The target is a C1q domain-containing protein from Dreissena polymorpha: MHFLFKDQLVIPTIYFYARAPASLSLSTGQTVVYTTVEANEGQGYDPSSGRFTVSVPGLYSFAVQFCTENQKTAYLEIVNQYKTLQKSSFEDQNVNGNYLSVSMQVFTKADVSDQIWVKSSDFTTSAFQNDDVFRRNSFTGALVHV

The starting binder is a 78-residue minibinder: SSAKSKEVFRLISANALPKTNIYFKKNGYSEEALIKALKKLKKLLEEKEESFDELDEEDVEELYDEMEEVVEEVIEEQ

Predicted structure:
């Protein structure tokens, strides 16, 4: 540890891309835990909790893409410890494997030790449709500006 | 503190704090310990920023030593 802090002063790249919810249905208020980590520069995302922990204060961008099973619902929020940062929902009315994907995004200032994660809203998220061929349910974030 | 001091502390924070995430992940320390360490480091950096108008290289090295002691203390409490 001693020499780790004494390296050159450079601004690191901080970003993550996580996908594949551990559970495809969620109770009201339950965290969406994305278990497949495609990128985790800065090691801020924890796939065991589904939470991104801020180490560098600054402006961050977070995005969620989700897909709902036919005739099922998803009600999602991007949150921190204090408040909801973004909401989106979709109640699918399609049949015959016609799946639609929905995205939401937010910018927020975040400080050291803040956490950002995705949860089900006031309603149960009844079923995600997820596969690696045609559609992914994902959570991404990046430090935009220090 | 001065405008120059604030920028130096911003750069120190941006460079050093993500290494805490990396270190805790590498060594398998808990997320609770990581958050505790980050909160303590934030507080240390804020107090030092208020105390210094300018930092030389020796001041920065001493700051890094203090930051390392904070991290070690949190780990020992686990």
């Amino acid at each position: 540890m001693h020499f780790l802090f004494k390296d050159q002063l450079v601004i690191p790249t901080i970003y993550f891309y996580a996908r594949a919810p551990a559970s495809l249905s969620l109770s009201t208020g339950q965290t969406v835990v994305y278990t497949t980590v495609e990128a985790n520069e800065g090691q801020g995302y924890d796939p065991s909790s589904g939470r991104f922990t801020v180490s560098v204060p600054g402006l961050y961008s977070f995005a969620v893409q989700f897909c709902t099973e036919n005739q099922k619902t998803a009600y999602l929020e991007i949150v921190n410890q204090y408040k909801t940062l973004q909401k989106s929902s979709f109640e699918d009315q399609n049949v015959n494997g016609n799946y639609l994907s929905v995205s939401m995004q937010v910018f927020t200032k975040a400080d050291v030790s803040d956490q950002i994660w995705v949860k089900s809203s006031d309603f149960t998220t009844s079923a995600f449709q997820n596969d690696d061929v045609f559609r992914r349910n994902s959570f991404t974030g990046a430090l935009v500006h220090v | 503190s001065s405008a120059k001091s604030k920028e130096v502390f911003r750069l120190i924070s941006a460079n050093a704090l993500p290494k805490t995430n990396i270190y805790f992940k590498k060594n398998g320390y808990s997320e609770e310990a990581l958050i505790k360490a980050l909160k303590k480091l934030k507080k240390l950096l804020e107090e030092k920023e208020e105390s210094f108008d300018e930092l030389d290289e020796e001041d920065v090295e001493e700051l890094y030593d203090e930051m390392e002691e904070v991290v070690e203390e949190v780990i020992e409490e686990q």

The site is mostly loops. Binder helix 1 lies across a largely hydrophobic surface that includes the target's Leu9, Pro12 and Val56. Helix 2 meets a more polar region around the target's Ser49, Asp111 and Ser113, and helix 3 rests against its Phe5 and Lys6. All structures and binding changes here are computed, not measured.

## Positions 11 and 31

Does the L11A+E31M mutant bind the target more tightly than the starting design does? No, less tightly, by prediction. Binder Leu11 originally touches target Ile11, and binder Glu31 hydrogen-bonds to target Ser49. Alanine has less reach and methionine is poorly suited to that bond, but the mutant cannot be placed reliably, and either replacement could be responsible.

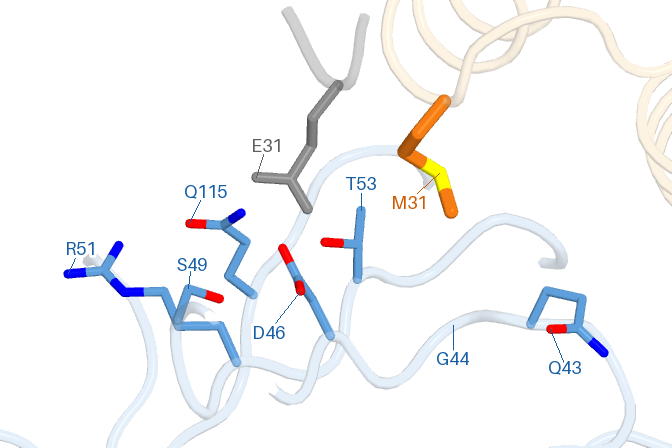
E31M near target Asp46, Ser49 and Gln115, with the old side chain gray, the new one orange and target residues blue. Each close-up shows one of several predicted models, with close polar atoms joined by dashes; the text follows the consensus of the predictions, so the two can differ.

## Tyrosine at 38

Does L38Y outperform the starting design at binding? No, it is predicted to underperform. Leu38, on binder helix 2, fits against target Val112 and Ser113. A ring may be too bulky here, though the mutant's position is too uncertain to tell.

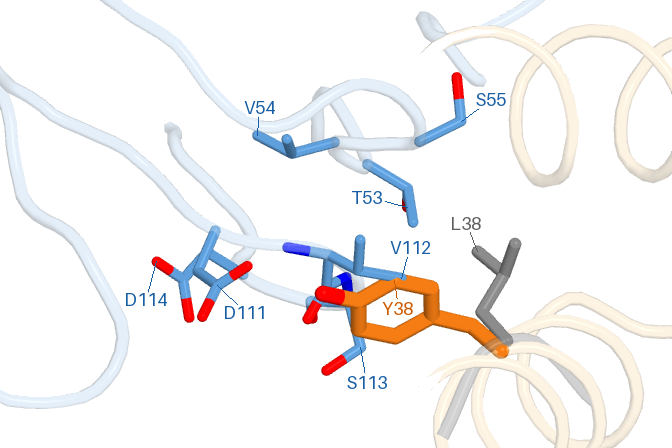
L38Y laid onto the earlier design's pose, beside target Ser55, Val112 and Ser113.

## Asparagine at 68

Would you call E68N a gain or a loss for binding? Seemingly a loss, as modelled. Glu68, on binder helix 3, touches target Met1, His2 and Phe5 and hydrogen-bonds to His2. The shorter asparagine might not reach them, but there is no dependable complex to confirm that.

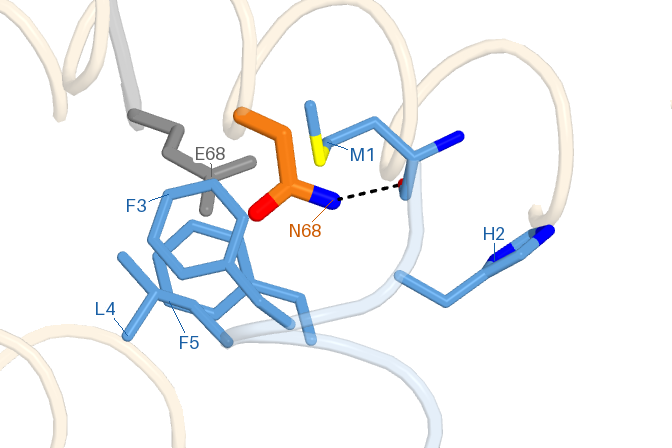
E68N beside target Met1, His2 and Phe5.

## Glutamate at 39

What does K39E do to binding strength? Predicted strength decreases. Lys39, on binder helix 2, leans on target Ser113. Reversing its charge might be unwelcome near target Asp111, although how the mutant sits is unresolved.

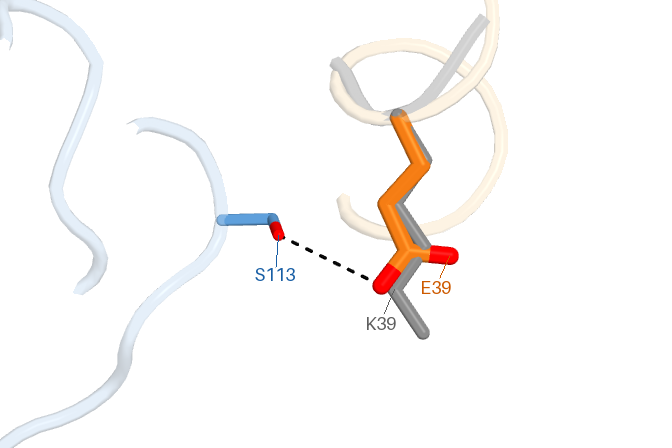
K39E beside target Ser113.

## Glycine at 39

Does K39G improve recognition of the target? No, predicted recognition worsens, again without a trustworthy arrangement. Glycine has no side chain to offer target Ser113 and tends to loosen helices. Since it adds no negative charge, the simpler inference from both mutants is that lysine itself contributes something.

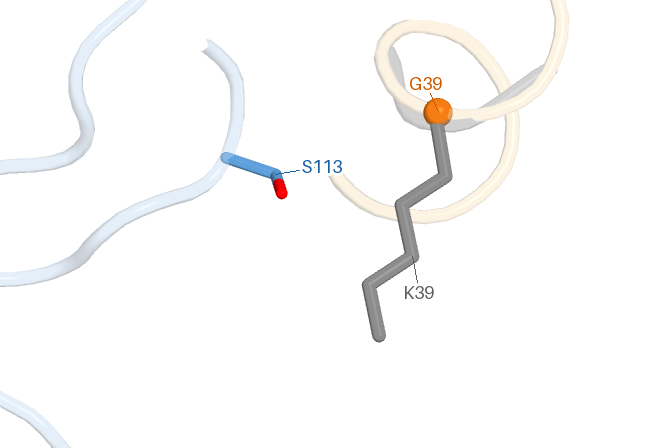
K39G beside target Ser113.

## Tyrosine at 14

Does A14Y bind more tightly than the starting design? Yes, far more tightly in the prediction. Ala14, on binder helix 1, only grazes target Ile11, Pro12, Val56 and Val146, whereas tyrosine packs against them all. Covering this hydrophobic patch apparently outweighs losses elsewhere, including the salt bridge from binder Asp65 to target Lys6. This mutant becomes the best design so far.

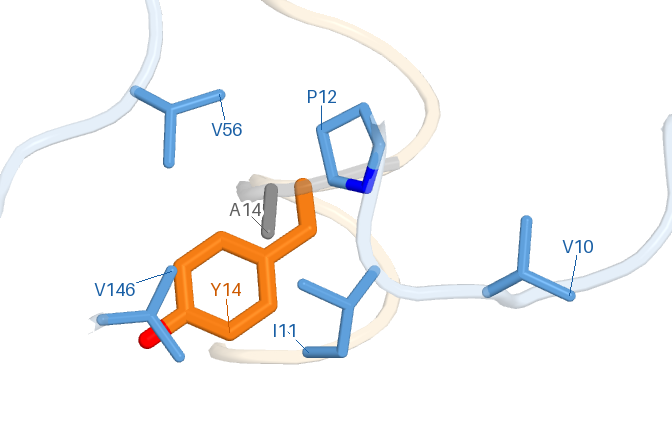
A14Y among target Ile11, Pro12, Val56 and Val146.

## Serine at 31

Does E31S outperform the best design so far? No, its computed binding is far poorer. Binder Glu31 sits near the like charge of target Asp46, so removing it might look attractive. Yet it also hydrogen-bonds to target Ser49 and Gln115. Serine may be too short to do so, though the mutant has no credible placement to inspect.

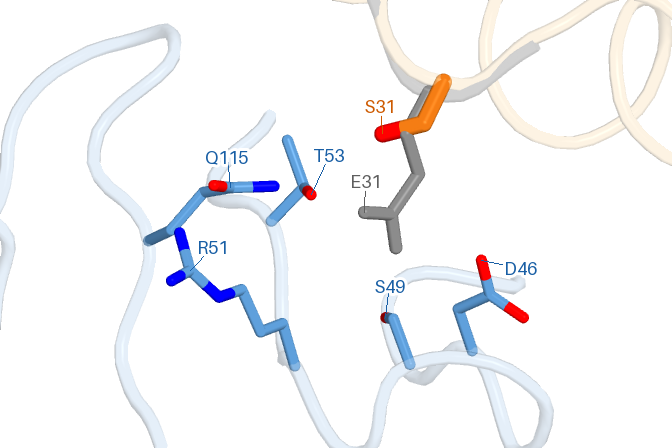
E31S near target Asp46, Ser49 and Gln115.

## Arginine at 25

Is K25R, in your view, a gain or a loss? Seemingly a gain in predicted binding. Lys25, on binder helix 1, already touches target Gln43 and forms a salt bridge with Asp46. Arginine keeps both, packs against Asp46 and adds hydrogen bonds to the target backbone at Gln43 and Tyr45. Its broad guanidinium group probably suits this loop by donating bonds in several directions. K25R is carried forward.

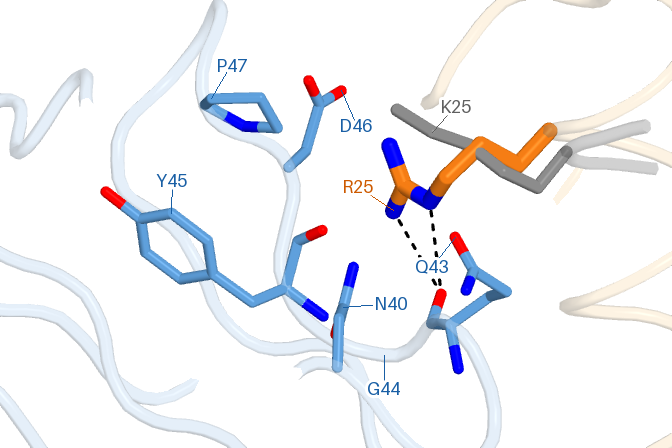
K25R beside target Gln43, Tyr45 and Asp46.

## Lysine at 64

How does Y64K affect binding strength? Modelled strength decreases. On binder helix 3, both side chains touch target Phe5, but a flexible lysine is probably a poorer partner for that ring than tyrosine. New contacts elsewhere, with target Met1 and Phe3, do not make up the difference.

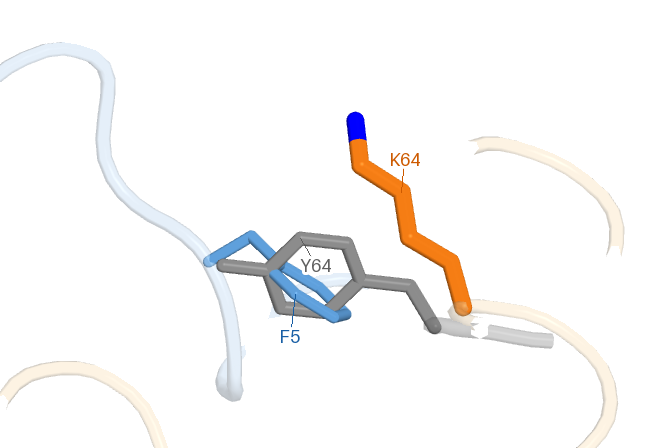
Y64K beside target Phe5.

## Lysine at 38

Does L38K confer better recognition? No, predicted recognition worsens greatly, and no convincing complex emerges. Binder Leu38 now nestles among target Ser55, Val112 and Ser113, where burying a charge could be costly. Together with the tyrosine result, this suggests a need for a compact hydrophobic side chain.

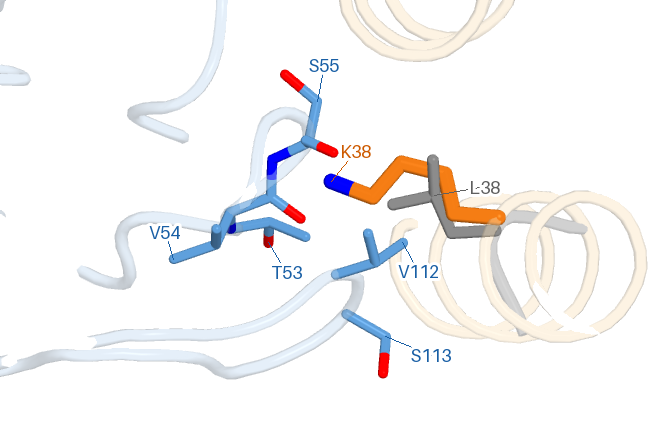
L38K laid onto the earlier design's pose, near target Ser55, Val112 and Ser113.

## Threonine at 57

Does E57T bind more tightly than the best design so far? No, it is expected to bind less tightly. Neither side chain at this helix 3 position holds a lasting contact with the target, and binder Tyr64 even gains one with target Lys6. The contacts do not explain this result.

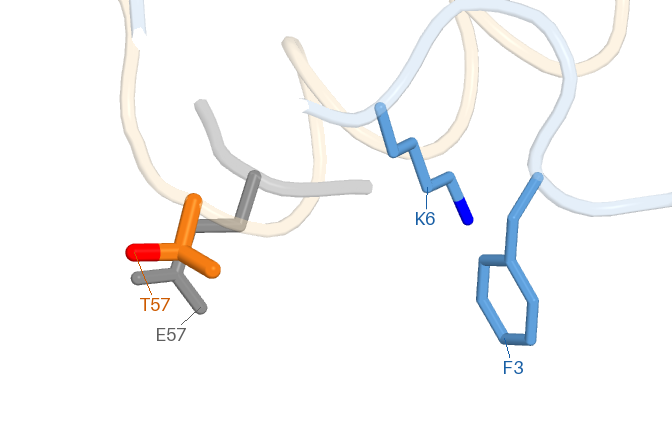
E57T with target Phe3 and Lys6.

## Glutamine at 21

Does N21Q outperform the best design so far at binding? Yes, it is predicted to. Asn21, on binder helix 1, hydrogen-bonds to the backbone of target Thr53. Glutamine retains that bond, adds one to the backbone of target Gly42 and touches Gln43 and Ser55. Its extra carbon seems to provide the reach to span the gap. Binder Asn15 and Arg25 also gain bonds to the target backbone, and N21Q is kept.

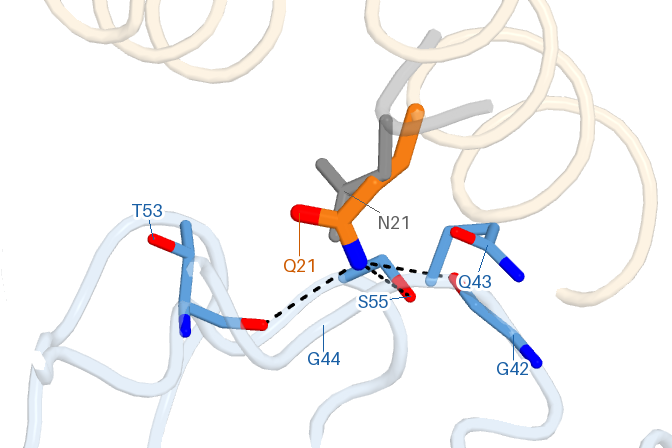
N21Q among target Gly42, Gln43, Thr53 and Ser55.

## Positions 18 and 67

Would you judge P18Y+M67I a gain or a loss? Seemingly a gain in computed binding. Binder Pro18 touches target Pro12, Ser55 and Val56. Tyrosine gives up Ser55 but extends to target Val10, Thr13, Ile14 and Gly42, and hydrogen-bonds to the Thr13 backbone. On binder helix 3, Ile67 meets target Phe5 as methionine does. The contacts change more at position 18, but neither replacement is tested alone, so credit cannot be divided. Both are carried forward.

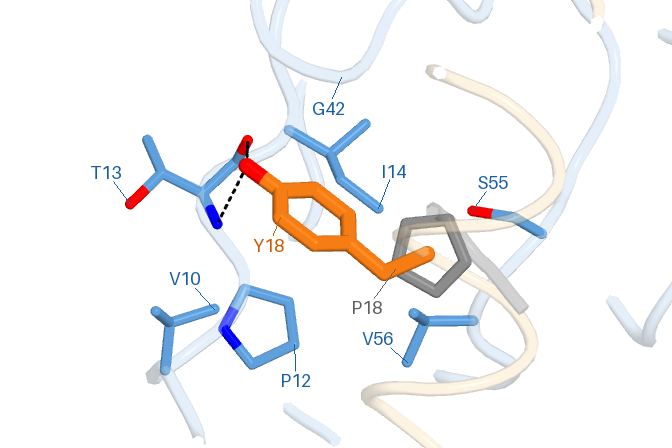
P18Y among target Val10, Pro12, Thr13, Ile14 and Val56.

## Positions 18 and 31

What is the impact of Y18T+E31Q on binding strength? Predicted strength is essentially unaffected, and the pair is not adopted. Binder Thr18 loses most of the ring's contacts, but keeps target Pro12 and hydrogen-bonds to Ser55. Binder Gln31 trades bonds with target Ser49 and Gln115 for one with Thr53, and removes the like charge near Asp46. The replacements may offset each other, or each may matter little.

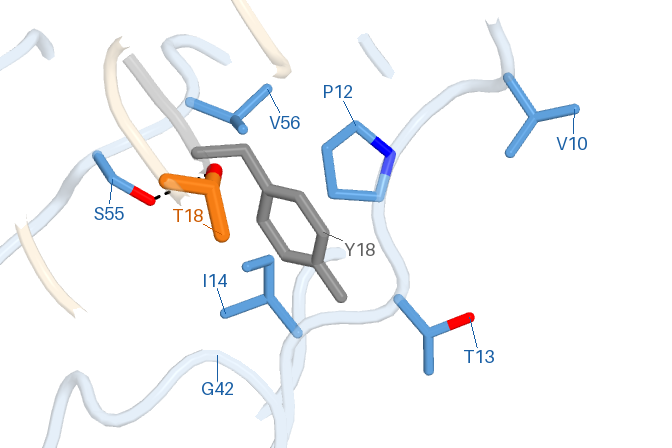
Y18T near target Pro12, Thr13 and Ser55.

## Lysine at 16

Does A16K improve recognition of the target? No, modelled recognition is about the same. Ala16, on binder helix 1, merely brushes target Phe5, and lysine is just as loosely engaged with Phe3. Extra length apparently finds nothing to grip, while contacts elsewhere come and go. Alanine stays.

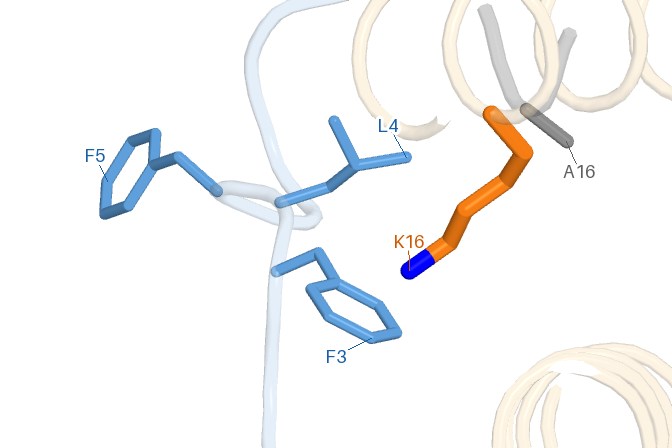
A16K beside target Phe3, Leu4 and Phe5.

## Leucine at 68

Does E68L bind more tightly than the best design so far? No, about as tightly, by prediction, so glutamate stays. Binder Glu68 now rests on target Phe5, while leucine meets Met1 and Leu4 instead, perhaps an even exchange. Asparagine may offer less packing surface than either, although it is tested in an earlier design.

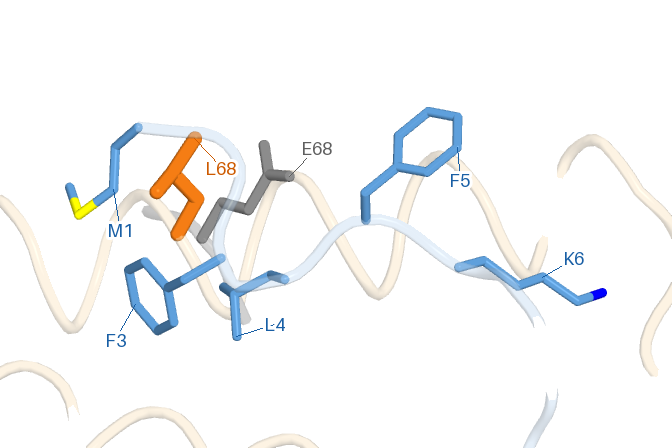
E68L beside target Met1, Leu4 and Phe5.

## The resulting design

The best design overall carries A14Y+P18Y+N21Q+K25R+M67I and is predicted to bind far better than the starting design: SSAKSKEVFRLISYNALYKTQIYFRKNGYSEEALIKALKKLKKLLEEKEESFDELDEEDVEELYDEIEEVVEEVIEEQ

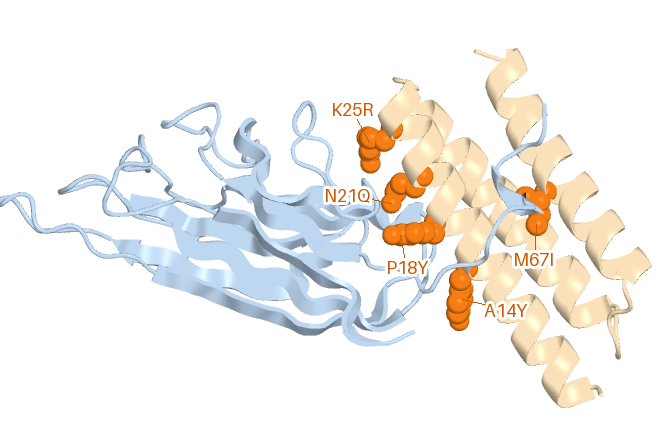
The whole final complex, with the target pale blue, the binder pale orange and side chains that differ from the start as orange spheres.

So what does this target want from a binder? On helix 1, the predictions favor side chains with enough reach to engage its loops. The clearest case is tyrosine at binder position 14, covering the hydrophobic patch around target Val56 and Val146. Glutamine at 21 and arginine at 25 supply hydrogen bonds to the target backbone, with arginine also pairing with target Asp46. Tyrosine at 18 and isoleucine at 67 are favored together, though threonine at 18 does about as well when glutamine occupies 31.

On binder helix 2, the predictions favor a compact hydrophobic leucine at 38, lysine at 39 and a long hydrogen-bonding side chain at 31. On helix 3, they favor an aromatic ring at 64 against target Phe5, while 68 accepts glutamate or leucine.

They disfavor tyrosine or lysine at binder position 38, serine at 31, glutamate or glycine at 39, lysine at 64, asparagine at 68 and the L11A+E31M pair. They also disfavor threonine at 57, a reminder that a position without steady target contact is not necessarily free to change.